Working Through a Nanobody Interface on an AIG2-like Protein

The surface covered by this nanobody is a patch of strands and adjoining loops on a gamma-glutamylcyclotransferase AIG2-like domain-containing protein from Candidatus Roizmanbacteria. Acidic side chains mingle there with small nonpolar spots and exposed backbone. Every structure and change in binding described here comes from a computer model, and none is measured.

Target sequence: MIQYSMDPALKKVVFTFGTLYEPRITKALLGELPEYFDAELVGFSIYRGGPDQLPDKVKQDIIAHRGSLGGLTYHFAKPDDSENVITGRAWMITDLQEKILDAWERYPAWYQKQDVEVQDKQGHLKKAFVYTQDGDGDLVDLAVFERVPGGVQEYISEAKRVREDVLNHI

Starting nanobody: EVQLVESGGGLVQPGGSLRLSCVGSGRTDDIQFMGWYRQAPGQEPEFLARIWRRGATFYADSVKGRFTISRDLAKSTVYLQMDYLKPEDTAVYYCNARLPRNYEDAWGQGTQVTVSS

Numbering runs sequentially along each chain, without an antibody scheme. At the start, the binder's CDR2 residues Arg53 to Ala56 make backbone hydrogen bonds to target Glu83, while Trp52 rests on target Val42. Binder Phe33, Phe47, Arg50 and Phe58 gather around target Gln119, Gly123 and Leu125. From CDR3, Arg98 and Tyr103 meet target Glu117.

Mutations are always in the binder. Each round is compared with the reference, the best design so far, which is initially the starting nanobody.

Round 1. Is the effect of R50K, G55R, F58I and Y103F on predicted affinity positive, negative or null?

Prediction: strongly negative. In the reference, binder Arg50 hydrogen-bonds to target Gln119 and the Gly123 backbone and lies against Leu125. Binder Phe58 covers target Glu40, Gln119 and Gly123. Lysine keeps the charge but lacks arginine's flat, branched tip, and isoleucine lacks a ring. Either might matter, but the mutations cannot be separated, and the model finds no reliable placement for the variant.

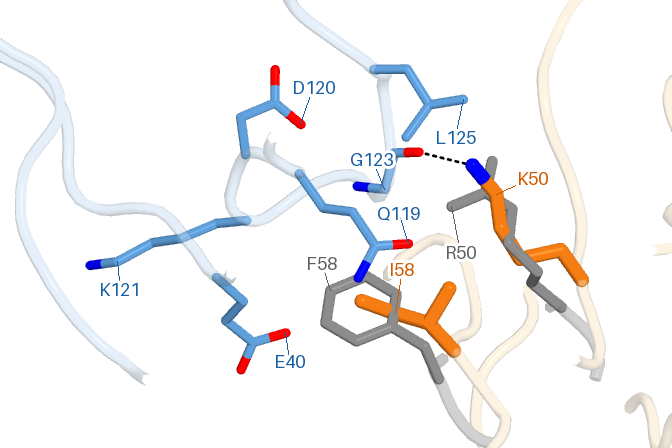
F58I and R50K near target Glu40, Gln119, Gly123 and Leu125, with old side chains gray, new ones orange and target residues blue. Only one of the repeated predictions is pictured each time, with dashes for its possible hydrogen bonds; some don't hold up in repeat predictions, and the text doesn't count them.

Round 2. Gain, loss or no change from R50E with Y103F?

Prediction: a large loss, with no dependable bound structure. Glutamate cannot donate the hydrogen bond that a backbone carbonyl, such as that of target Gly123, needs, and it brings negative charge to an acidic surface. That seems likelier to hurt than removing the hydroxyl from binder Tyr103, though both happen together.

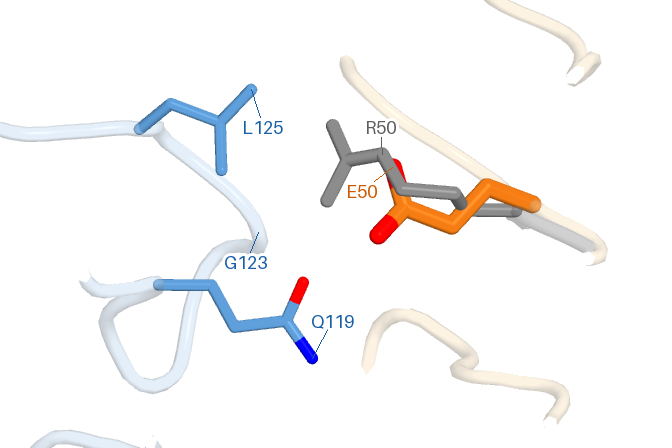
R50E, overlaid on the reference pose, beside target Gln119, Gly123 and Leu125.

Round 3. Would you expect R50N, W52Q, G55I and Y103V to make the binder stick better?

Prediction: no, binding becomes much worse. Asparagine is probably too short to bridge target Gln119 and Gly123, and the rings that lay on target Val42 and Glu117 are both gone. The variant's position is too uncertain to reveal new contacts.

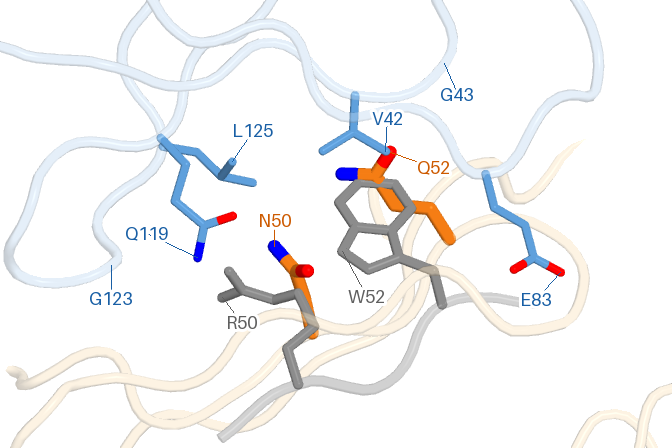
R50N and W52Q with target Val42, Glu83, Gln119, Gly123 and Leu125.

Round 4. Do W52F, R54L, G55D and A56D render the binder less effective in the model?

Prediction: yes, far less effective. All of these sit in CDR2, where Arg54 hydrogen-bonds to the backbone of target Asp81 and leans on Glu83. Removing a positive charge and adding two negative ones beside those acids plausibly causes repulsion, although no clear pose emerges to confirm it.

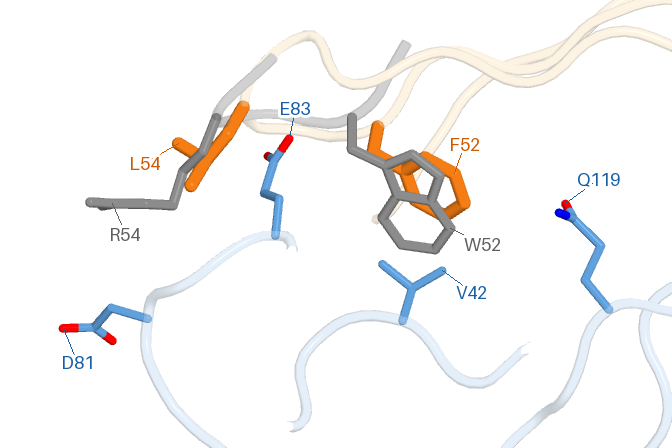
R54L and W52F near target Val42, Asp81, Glu83 and Gln119.

Round 5. Is the modelled effect of R50N with R98S positive, negative or null?

Prediction: negative, by a wide margin. Binder Arg98 forms a salt bridge with target Glu117, which small, neutral serine cannot do. Arg50's hydrogen bonds are put at risk too, so either mutation could explain why the complex no longer resolves.

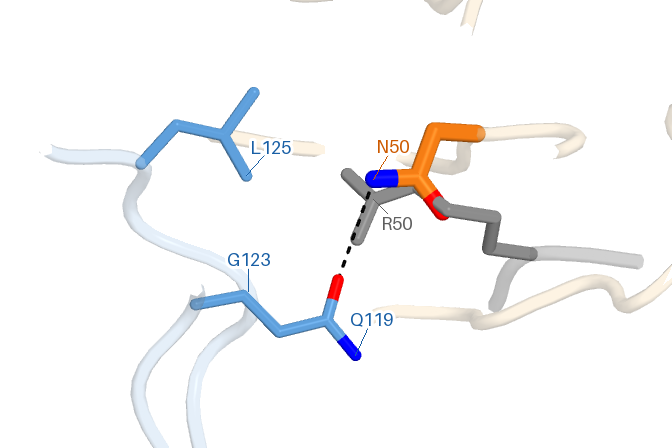
R50N beside target Gln119, Gly123 and Leu125.

Round 6. Gain, loss or no change from R98N alone?

Prediction: a large loss. This single CDR3 mutation is enough to leave the binder without a trustworthy pose. Asparagine is polar but short and uncharged, which suggests that target Glu117 needs the reach and positive charge of arginine.

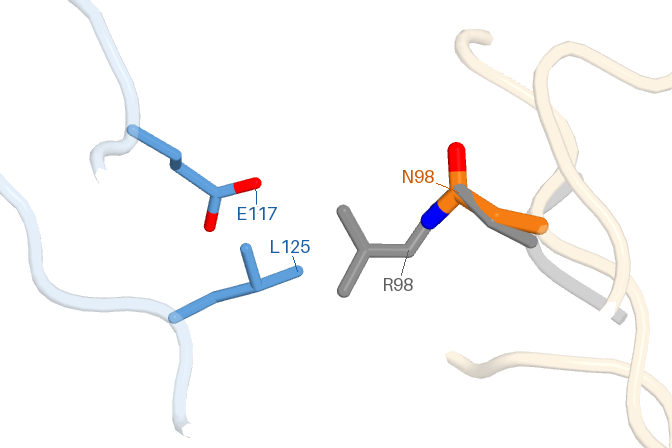
R98N with target Glu117 and Leu125.

Round 7. Should F33W, W52N, R54Y and A56R together tighten binding?

Prediction: no, they weaken it greatly. The CDR1 ring on target Leu125 grows, the ring on Val42 disappears, and the arginine beside Asp81 is replaced. A new arginine at binder position 56 might seem suited to the nearby acids, but the model cannot settle on an arrangement, and the cause stays open.

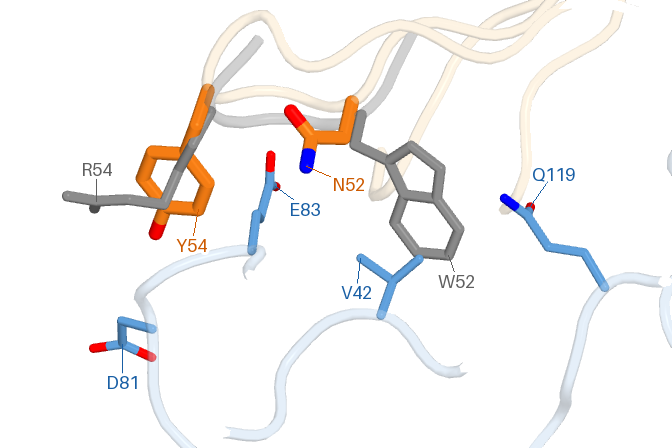
R54Y and W52N, overlaid on the reference pose, near target Val42, Asp81, Glu83 and Gln119.

Round 8. Do R53P, G55Y, R98M and Y103I make the modelled binder less effective?

Prediction: yes, much less, and no convincing complex forms. Methionine has length but no charge to offer target Glu117, consistent with round 6. Proline also lacks a backbone NH and may distort the CDR2 turn that holds target Glu83.

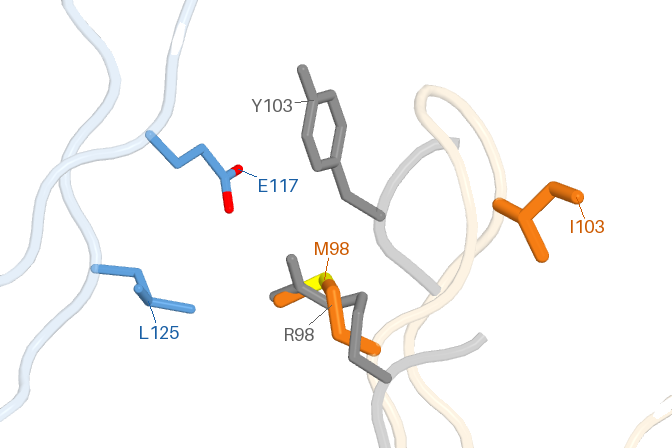
R98M and Y103I near target Glu117 and Leu125.

Round 9. Is the effect of R53S, F58Y, R98H and Y103N on computed affinity positive, negative or null?

Prediction: heavily negative, with the binder's placement unresolved. Histidine is mostly neutral and probably a poor substitute in the salt bridge to target Glu117. Since that alone could explain the result, we learn little about the conservative F58Y.

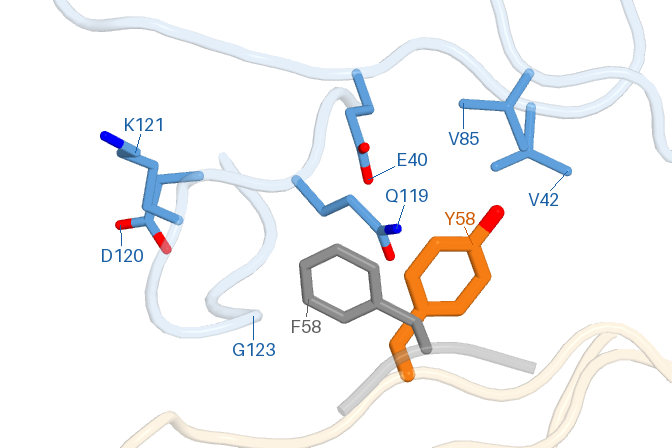
F58Y among target Glu40, Val42, Val85, Gln119, Lys121 and Gly123.

Round 10. Gain, loss or no change from R50A, G55E, F58N and Y103H?

Prediction: a large loss. Binder Arg50 and Phe58 both touch target Gln119 and Gly123, and shrinking both probably leaves that spot uncovered. Glutamate near target Glu83 may add repulsion, but there is no reliable structure to check.

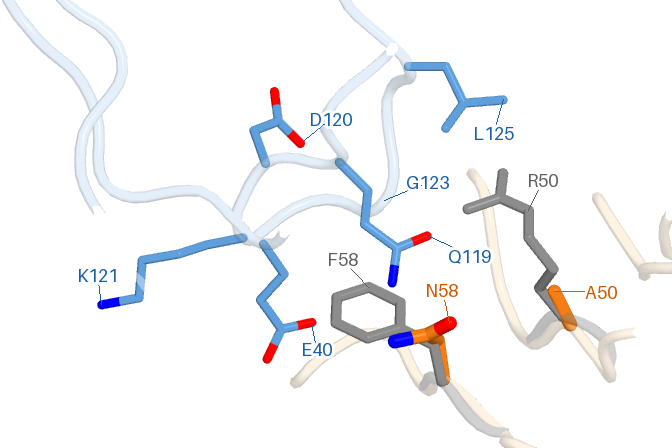
F58N and R50A, overlaid on the reference pose, by target Glu40, Gln119, Gly123 and Leu125.

Round 11. Would you expect Y103K to help the binder hold on?

Prediction: no, binding stays roughly where it was. Binder Tyr103 lay against target Glu117, whereas the lysine finds no lasting partner despite its complementary charge. Elsewhere, binder Ala56 gains contact with target Glu83. The tyrosine therefore looks dispensable, and the starting design remains the reference.

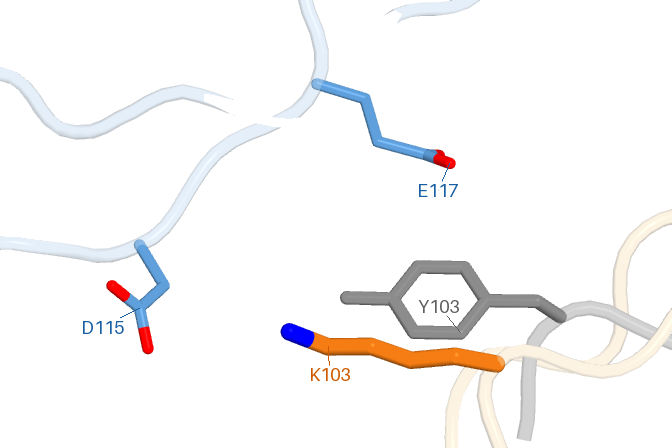
Y103K near target Asp115 and Glu117.

Round 12. Does R101G with Y103W render the binder less effective in the model?

Prediction: no, more effective. Where tyrosine reached only target Glu117, binder Trp103 spreads across Asp115, Val116, Glu117 and Lys127. A broad ring can lie along a strand and cover the carbon stems of charged side chains. Binder position 101 has no persistent contact before or after, so tryptophan is the likelier cause, though it is not isolated. Both mutations enter the reference.

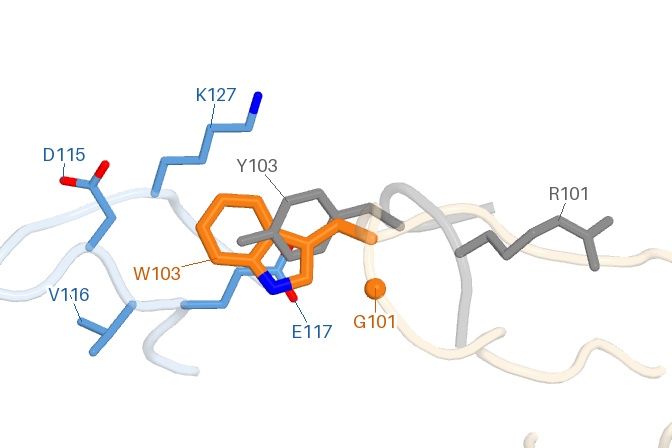
Y103W and R101G with target Asp115, Val116, Glu117 and Lys127.

Round 13. Is the predicted effect of F33Y with F58G positive, negative or null?

Prediction: sharply negative. Glycine removes the whole side chain lying on target Gln119 and Gly123, while tyrosine adds a hydroxyl to the ring beside nonpolar Leu125. The former looks more disruptive, but the pose is too doubtful to tell.

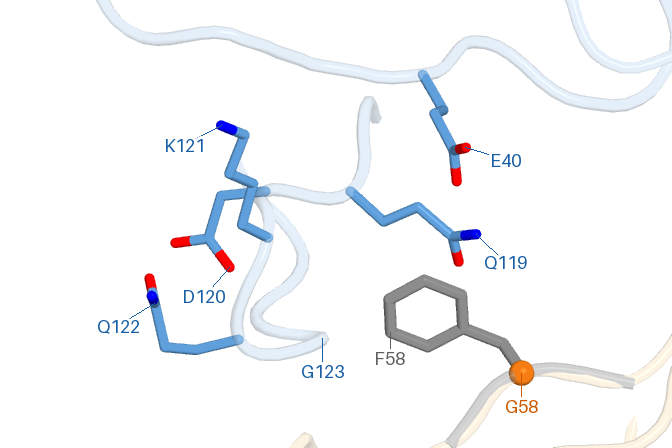
F58G, overlaid on the reference pose, near target Gln119, Lys121 and Gly123.

Round 14. Gain, loss or no change from F33W with R50N?

Prediction: a large loss, again without a credible complex. Both binder positions touch target Leu125. Tryptophan may crowd it, while asparagine probably falls short of the Gln119 and Gly123 hydrogen bonds.

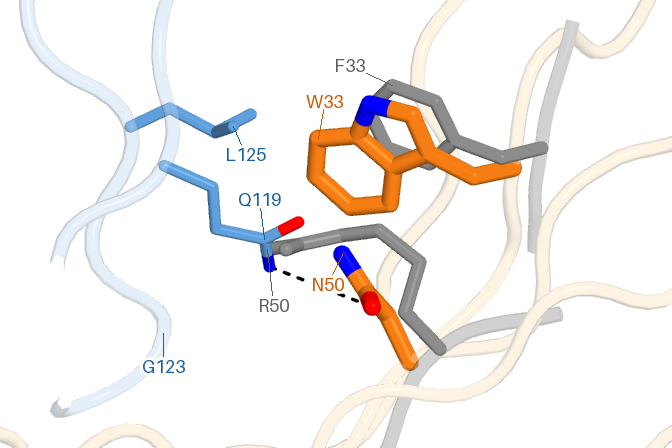
R50N and F33W around target Gln119, Gly123 and Leu125.

Round 15. Should G55T on its own make the binder stick better?

Prediction: yes, it improves binding. Threonine keeps glycine's backbone hydrogen bond to target Glu83. The new contacts arise elsewhere: binder Trp52 meets target Gln119, Phe58 meets Lys121, and Trp107 meets Met1. Threonine may steady CDR2 or slightly shift the binder's seating. Earlier substitutions here came with other mutations, so they never showed that glycine was required. Thr55 joins the reference.

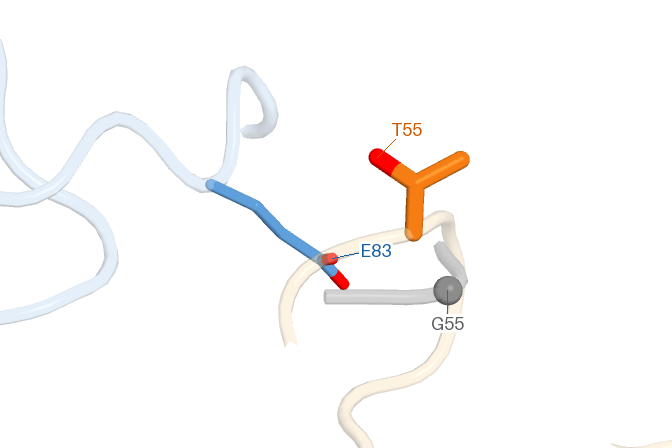
G55T beside target Glu83.

Round 16. Does F58D leave the modelled binder less effective?

Prediction: yes, far less effective. Binder Phe58 now covers target Gln119, Lys121 and Gly123. Aspartate might in principle pair with that lysine, yet the model loses any firm pose. This isolated mutation suggests that the site wants a broad nonpolar face, and a charge near target Glu40 may compound the damage.

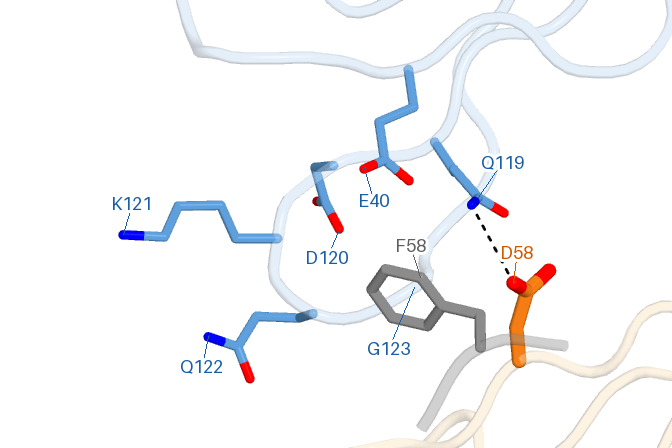
F58D near target Glu40, Gln119, Lys121 and Gly123.

Round 17. Is the effect of T28I, A56Y, T57I and N102D on predicted affinity positive, negative or null?

Prediction: positive. Binder Ala56 offered just a backbone hydrogen bond to target Glu83. Tyr56 keeps it, lays its ring on Val42 and Val85, and hydrogen-bonds to Glu40, a good match for a nonpolar ring with a polar tip. Binder Trp52 loses touch with target Gln119. The other mutated positions make no consistent contact, so tyrosine is the probable contributor, though untested alone. All four mutations carry forward.

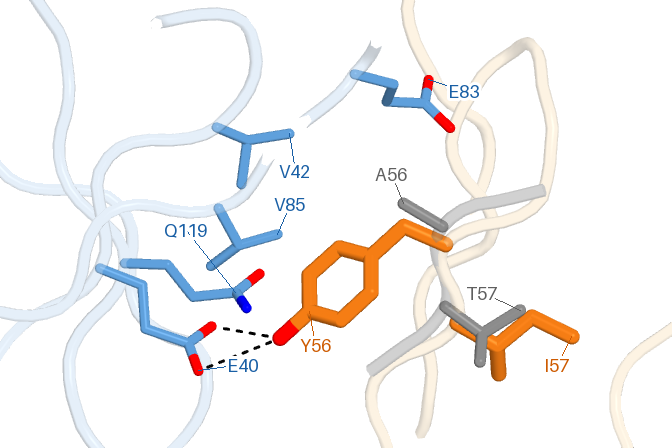
A56Y and T57I with target Glu40, Val42, Glu83, Val85 and Gln119.

Round 18. Gain, loss or no change from Y56R with W103F?

Prediction: a large loss. Binder Arg56 forms a salt bridge with target Glu40, keeps the backbone bond to Glu83 and touches Glu83 and Val85, but gives up Val42. Phe103 still contacts target Asp115, Val116 and Glu117, as Trp103 does in the reference. Reduced ring coverage may matter, but these contacts do not fully explain so large a drop.

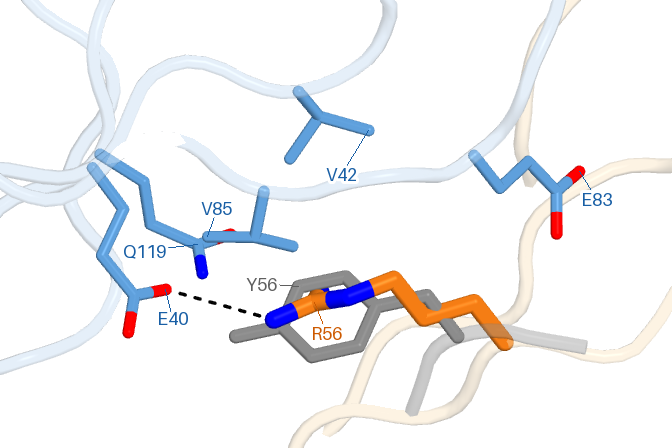
Y56R with target Glu40, Val42, Glu83, Val85 and Gln119.

The best design is the one from round 17, carrying T28I, G55T, A56Y, T57I, R101G, N102D and Y103W. It is predicted to bind far better than the start, with moderate confidence in its interface.

Final nanobody: EVQLVESGGGLVQPGGSLRLSCVGSGRIDDIQFMGWYRQAPGQEPEFLARIWRRTYIFYADSVKGRFTISRDLAKSTVYLQMDYLKPEDTAVYYCNARLPGDWEDAWGQGTQVTVSS

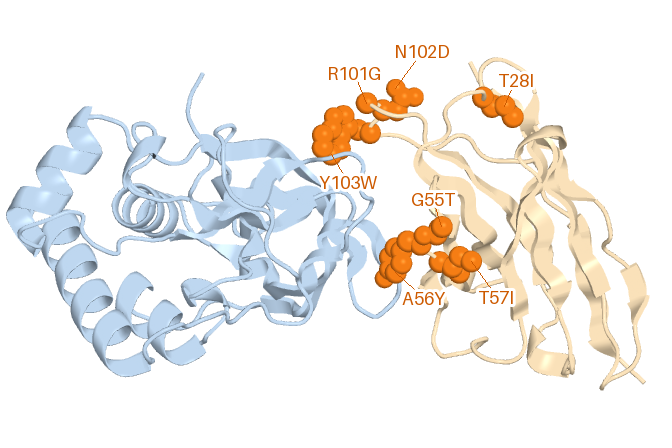
The final complex, with the target pale blue, the binder pale orange and side chains that differ from the start shown as orange spheres.

What does this target want? The predictions favor a long positive side chain at binder position 98, facing target Glu117, and a nonpolar ring at 58, over Gln119, Lys121 and Gly123. Single mutations support both choices, and also support threonine at 55, within the CDR2 backbone that holds target Glu83. With less direct evidence, they favor tyrosine at 56, spanning the target's valines and Glu40, and tryptophan at 103, along the strand from Asp115 to Glu117.

Binder Arg50 and Arg54 supply hydrogen bonds, and Phe33 and Trp52 cover target Leu125 and Val42. They appear worth keeping, although none is changed alone. The predictions weigh against shortening or neutralizing Arg98, stripping away the ring at 58, and putting acids at the CDR2 contact positions. They also caution against trusting opposite charges alone, since neither variant with Lys103 or Arg56 improves on its reference.